# Side-chain substitutions in a minibinder against a HEAT repeat protein

The target is a HEAT repeat domain-containing protein from Enterobacteriaceae: MNDAKSIINKYRSMSDSEKIEYLRGFNSSLDLMLANFLVDIVKDKSEDELLRIEAVKILGLYRGEYNDELIKKELLKLIVDEDDDEDLKVYIINAFSLMNISESDIDFFLSVIRGEYYILVKEAAFSLLVYHKNSTPAHNALNELLNDETFGKSAKRELNL

The starting design is a 63-residue minibinder: LSEYVLRILWDVALSMGFANVAEIIEIISEKFGTEEENEAMDSMSDEELEEFLRKELEEVRKQ

This is the structural model for those sequences.
């Protein structure tokens, strides 16, 4: 049984250095159980930041055959958490760029751009909108940013105005 | 590109100040699309691959 349970049990028996190499060598299809396991790593503030980041990269690149709304919901909570690492938030937003983006996701990232977030987090969110600008919601979000003090000029350029 | 190369590219792109990794993945994947090119990257050490990708991303930045 080389399934999700076997992978999870092996990981849990490892030292932190072994865990980092194990995740960097990750080469399995994601089912929902593995995806939730990786989300648990990302959510655990006691885990080494490098492990949390590796788990985010796997979730973004190895998008499995499952509805990713549950994964996105958990990752969004980490972005709004003031106590969490800002580098992790940038990785999470970039993982979203590789996922299926909904109108509600766009609305959330627009609120990040307008909110009280670190500039690199806001830049990642703005770049997510630009990457998805062919979608109507992202295009509309960019139009709403035309008067933004920080991103207005960039939005104008991306909209060819 | 292999998942290994993509994970390294992700780290390199962010370290260089690129804000959108998905765009960078598309650019590099289109540029190095042959099986021979992918095998060459897969055979590099981590340090060699990082240096190679950093040089390629400098070319992207200049355009």
């Amino acid at each position: 049984m080389n399934d999700a349970k076997s992978i999870i049990n092996k990981y849990r028996s490892m030292s932190d250095s072994e865990k980092i190499e194990y995740l960097r060598g990750f080469n399995s299809s994601l089912d929902l159980m593995l995806a939730n396991f990786l989300v648990d790593i990302v959510k655990d503030k006691s885990e080494d930041e490098l492990l949390r980041i590796e788990a985010v990269k796997i979730l973004g690149l190895y998008r499995g055959e499952y509805n990713d709304e549950l994964i996105k919901k958990e990752l969004l909570k980490l972005i709004v958490d003031e106590d969490d690492d800002e580098d992790l938030k940038v990785y999470i937003i970039n993982a979203f760029s590789l996922m299926n983006i909904s109108e509600s996701d766009i609305d959330f990232f627009l609120s990040v751009i307008r909110g009280e977030y670190y500039i690199l987090v806001k830049e990642a969110a703005f770049s997510l909108l630009v990457y998805h600008k062919n979608s109507t919601p992202a295009h509309n979000a960019l139009n709403e940013l035309l008067n933004d003090e920080t991103f207005g000029k960039s939005a104008k350029r991306e909209l060819n105005l | 590109l292999s998942e290994y190369v993509l994970r390294i590219l992700w780290d390199v792109a962010l370290s260089m100040g690129f804000a959108n990794v998905a765009e960078i993945i598309e650019i590099i994947s289109e540029k190095f699309g042959t099986e021979e090119e992918n095998e060459a990257m897969d055979s590099m050490s981590d340090e060699e691959l990082e240096e190679f990708l950093r040089k390629e991303l400098e070319e992207v930045r200049k355009q």

The site is largely helical. The binder's first helix lies against target Lys57, Leu61, Tyr62 and Tyr91, while the following loop and second helix meet target Asn94, Ser127 and Tyr131. All structures and binding outcomes are computed rather than measured. Each variant is compared with the parent sequence, the best design up to that point.

## 1. N20R

Given N20R, the variant is expected to fall far short of the parent sequence in binding. In the binder's loop, Asn20 hydrogen-bonds to the backbone of target Ser127 and rests against target Tyr131. The arginine variant cannot be placed reliably, so a need for a short polar side chain is only an inference.

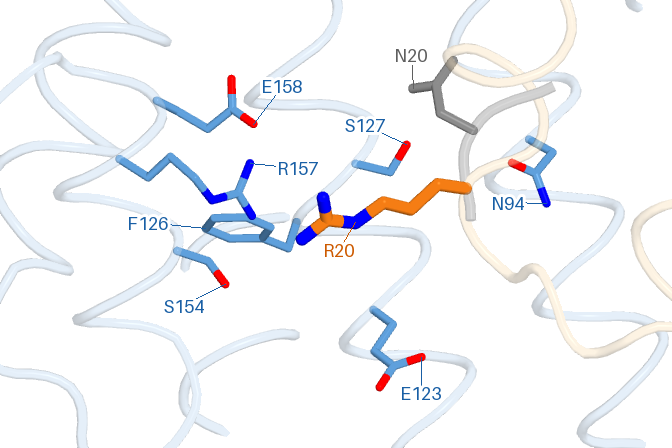
N20R near target Asn94, Glu123 and Ser127, with the old side chain gray, the new one orange and target residues blue. Here and below, any dashes link polar atoms that lie close in one sampled model; the description keeps to bonds found in a majority of the models.

## 2. R7S

When R7S is introduced, predicted binding improves greatly. In the binder's first helix, Arg7 hydrogen-bonds to target Tyr62 and the backbone of target Arg24. Serine instead bonds to target Lys57 through both backbone and side chain, suggesting that a small hydroxyl group accommodates this lysine better than another long cation. R7S is carried forward.

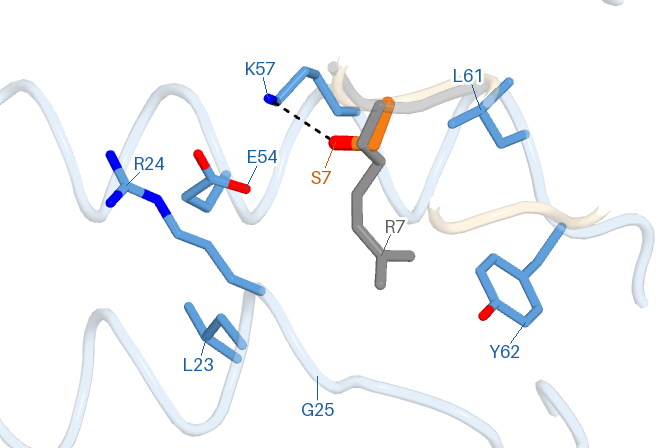
R7S with target Arg24, Lys57 and Tyr62.

## 3. W10L and N20Y

Together, W10L and N20Y probably impair binding severely. Binder Trp10 lies among target Lys57, Leu61, Tyr91, Asn94, Ala95 and Leu98, and binder Asn20 hydrogen-bonds to target Ser97 in the parent sequence. No dependable complex emerges. Leucine may underfill the pocket and tyrosine may crowd the loop, but their effects cannot be separated.

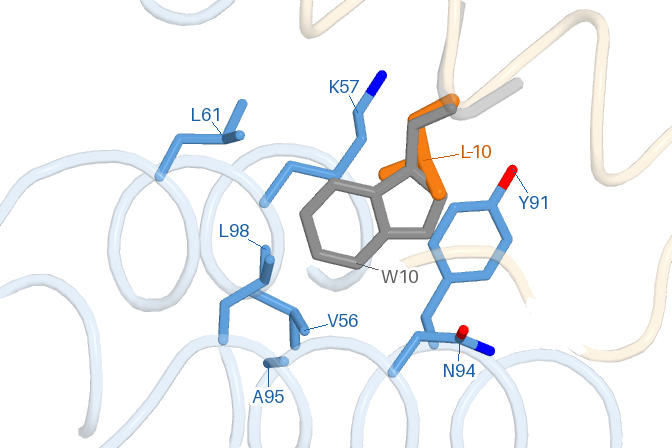
W10L overlaid on the parent pose, with target Leu61, Tyr91 and Leu98.

## 4. D11L

Given D11L, the variant is expected to bind far more weakly than the parent sequence. Asp11, in the binder's first helix, forms a salt bridge with target Lys57 and a hydrogen bond with target Tyr91. The variant's placement is uncertain, but leucine can supply neither interaction.

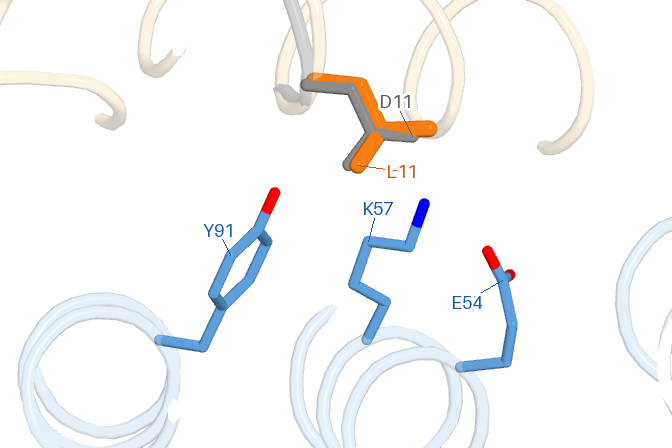
D11L overlaid on the parent pose, with target Glu54, Lys57 and Tyr91.

## 5. E23W

When E23W enters the binder's second helix, modelled binding declines. Both side chains lie against target Tyr131. Binder Ala22 loses contact with target Ser97, although binder Asp11 gains a salt bridge to target Arg24 and binder Ala19 a backbone hydrogen bond to target Asn94. These mixed changes do not clearly explain the decline.

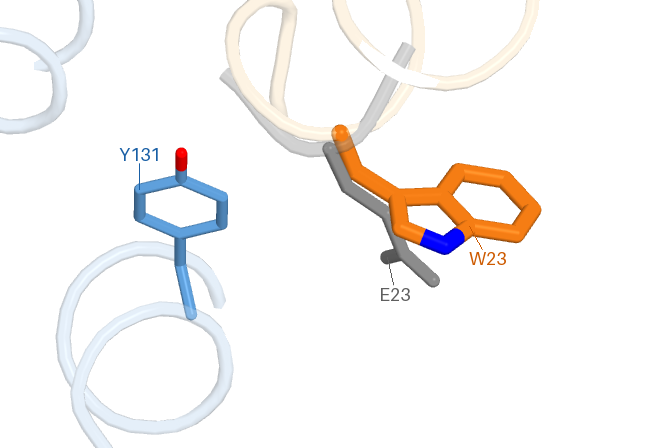
E23W beside target Tyr131.

## 6. D11W

D11W probably weakens binding greatly, and the variant has no well-defined position on the target. Like leucine, tryptophan removes the charge that pairs with target Lys57. Together, the two variants suggest that the polar bonds of binder Asp11 outweigh any repulsion from nearby target Glu54.

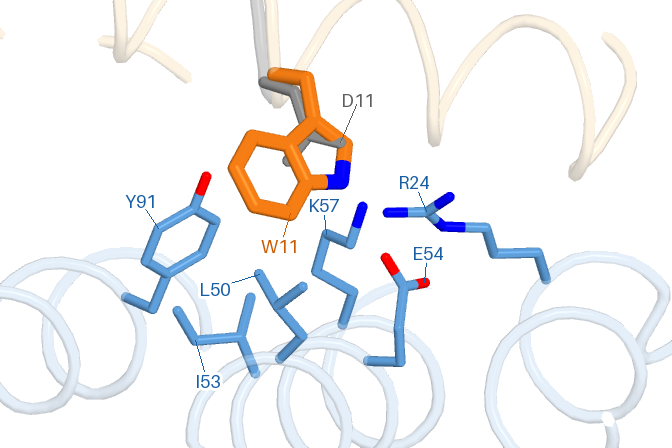
D11W overlaid on the parent pose, with target Glu54, Lys57 and Tyr91.

## 7. S7Q

Given S7Q, predicted binding falls short of the parent sequence. Glutamine reaches target Arg24 and hydrogen-bonds to its backbone, as arginine did, but gives up serine's bonds to target Lys57. The lysine appears to be the more useful partner.

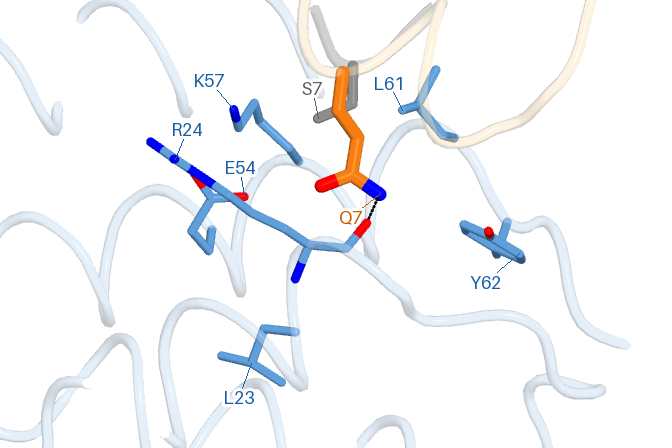
S7Q with target Arg24 and Lys57.

## 8. V21Q

When V21Q is introduced, computed binding declines sharply. Val21 begins the binder's second helix, touching target Asn94 and hydrogen-bonding to it through the backbone. No trustworthy arrangement is obtained with glutamine, whose longer polar side chain may disturb that close approach.

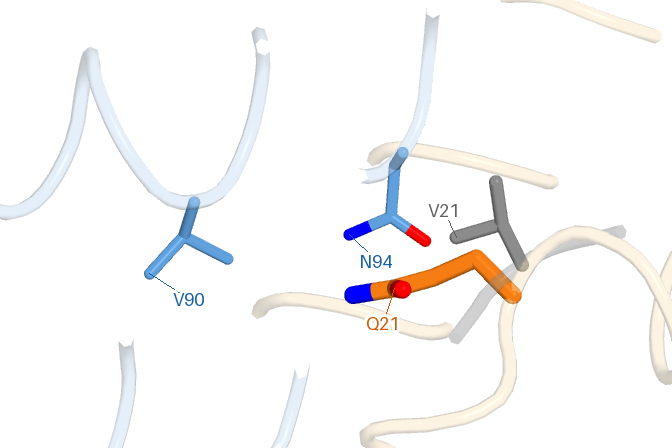
V21Q overlaid on the parent pose, with target Val90 and Asn94.

## 9. E3L and L6Y

Combining E3L and L6Y in the binder's first helix probably impairs binding. Leucine keeps glutamate's contact with target Tyr62 and adds target Phe26 and Leu61, while position 6 still meets target Leu61. Binder Tyr4 and Ser7 also gain hydrogen bonds, to target Arg24 and Glu54 respectively. The added contacts leave the decline unexplained, and neither substitution can be blamed alone.

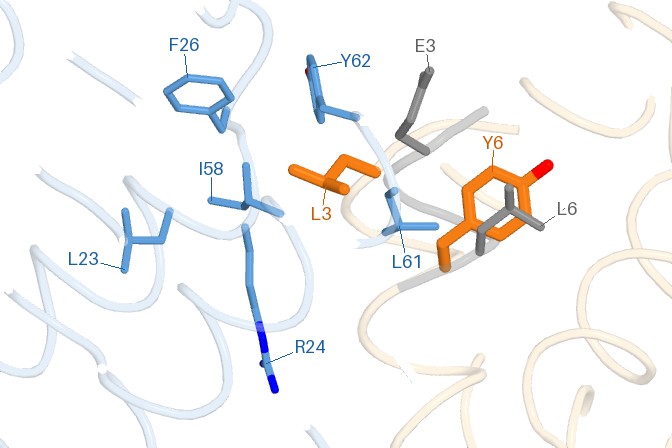
E3L and L6Y with target Phe26, Leu61 and Tyr62.

## 10. E3K

Given E3K, the variant is expected to surpass the parent sequence in binding. Glutamate touches only target Tyr62, whereas lysine also lies against target Leu61, plausibly through its longer aliphatic stem. Further along, the backbone of binder Ala19 gains a hydrogen bond to target Asn94. E3K joins the parent sequence.

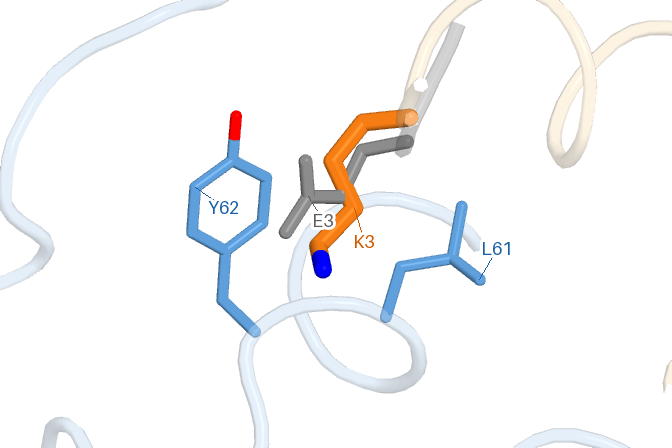
E3K with target Leu61 and Tyr62.

## 11. W10H and A22W

When W10H and A22W are introduced, predicted binding drops steeply. Histidine hydrogen-bonds to target Asn94 but loses tryptophan's contacts with target Lys57, Leu61, Ala95 and Leu98. In the second helix, binder Trp22 adds a hydrogen bond to target Ser97, while binder Asn20 loses its bond to target Ser127. An underfilled pocket or a displaced loop could be responsible.

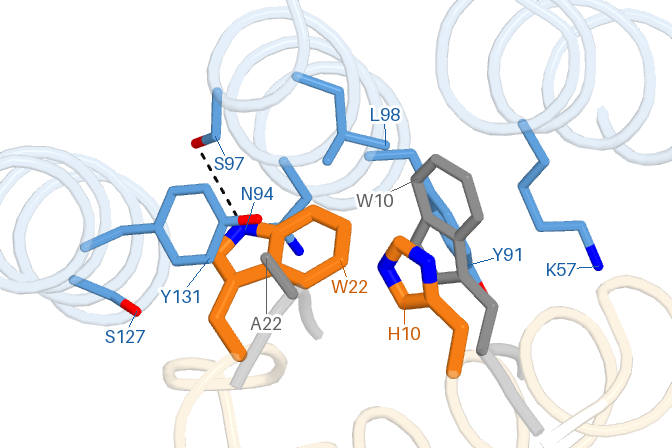
W10H and A22W with target Tyr91, Asn94, Ser97 and Leu98.

## 12. S7D

S7D probably impairs binding severely. Aspartate keeps the backbone hydrogen bond to target Lys57 and forms a salt bridge with it, but also sits close to target Glu54. With binder Asp11 already near that glutamate, another carboxylate may concentrate too much negative charge.

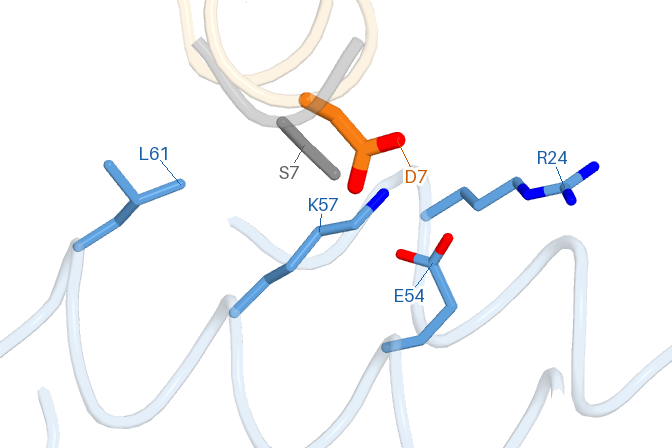
S7D with target Glu54 and Lys57.

## 13. Y4R and I25F

Given Y4R and I25F, the variant is expected to bind better than the parent sequence. Binder Tyr4 only grazes target Arg24, and its replacement makes no consistent contact. In the second helix, binder Phe25 keeps isoleucine's contact with target Leu98 and extends to target Leu61. Binder Lys3 also gains a hydrogen bond to the backbone of target Leu61. Broader hydrophobic coverage is a plausible cause, although neither substitution is tested alone. Both are carried forward.

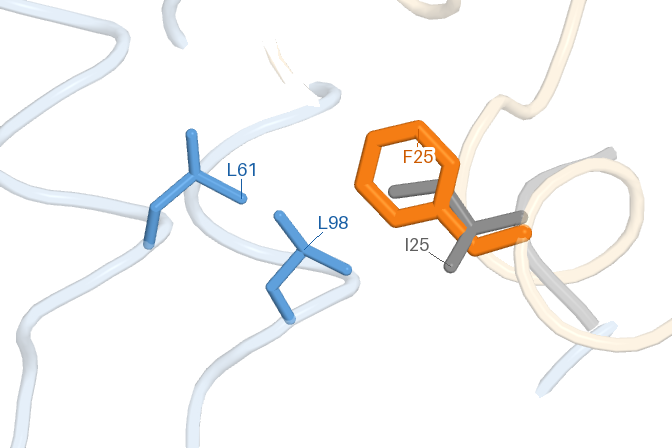
I25F with target Leu61 and Leu98.

## 14. A19I and E23D

When A19I and E23D are introduced, modelled binding holds roughly steady. In the loop, isoleucine retains the backbone bond to target Asn94 and adds contacts with target Glu123 and Ala124. The shorter aspartate scarcely reaches target Tyr131, and binder Lys3 and Asn20 each lose a hydrogen bond. Gains and losses may cancel, and the parent sequence stands.

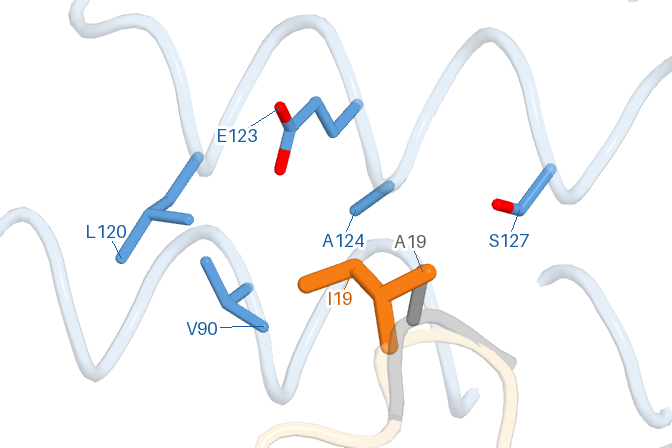
A19I with target Glu123 and Ala124.

## 15. L6F

L6F probably makes little difference to binding. Phenylalanine rests on target Leu61 as leucine does, while binder Lys3 loses its bond to that residue's backbone. The larger ring finds no new partner and is not retained.

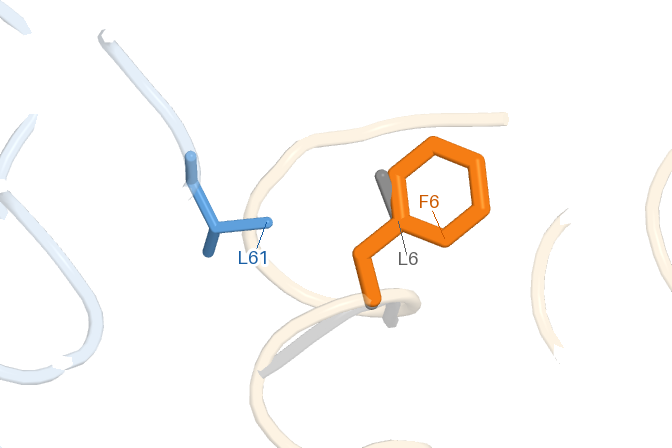
L6F beside target Leu61.

## 16. K3Q

Given K3Q, the variant is expected to bind less well than the parent sequence. Glutamine leaves target Leu61 and Tyr62 for target Arg24 and Phe26. Binder Arg4 and Ser7 gain hydrogen bonds to target Arg24, while binder Asn20 loses its bond to target Ser97. The new contacts apparently do not compensate for those lost.

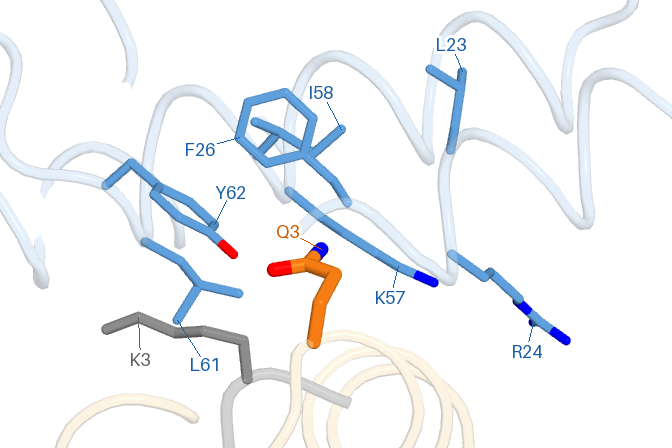
K3Q with target Arg24, Phe26, Leu61 and Tyr62.

## Requirements of the site

The best design carries E3K, Y4R, R7S and I25F, and is predicted to bind far better than the starting design: LSKRVLSILWDVALSMGFANVAEIFEIISEKFGTEEENEAMDSMSDEELEEFLRKELEEVRKQ

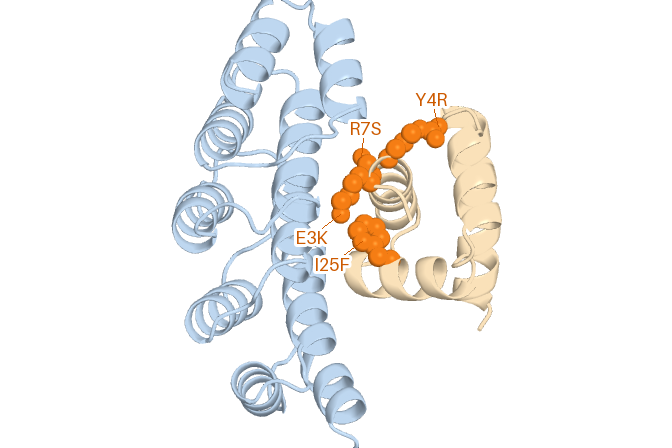
The final complex, with the target pale blue, the binder pale orange and side chains that differ from the start as orange spheres.

The predictions favor a hydrophobic centre, with binder Trp10 among target Leu61, Tyr91 and Leu98. Binder Phe25 spans the same two leucines, though its benefit is seen only alongside Y4R. Target Lys57 is best served by a small, neutral serine at binder position 7 and an aspartate at position 11, and target Leu61 and Tyr62 by a lysine at position 3. Near target Asn94 and Ser127, the compact binder residues Asn20 and Val21 are preferred.

On the binder, the predictions argue against hydrophobic replacements for Asp11, long or acidic side chains at position 7, tryptophan at position 23 and added bulk at positions 20 and 21. Shrinking Trp10 also looks unfavorable, on evidence from paired substitutions only. Position 6 accepts either leucine or phenylalanine. Extra contacts, particularly with target Arg24, do not in themselves bring better predicted binding.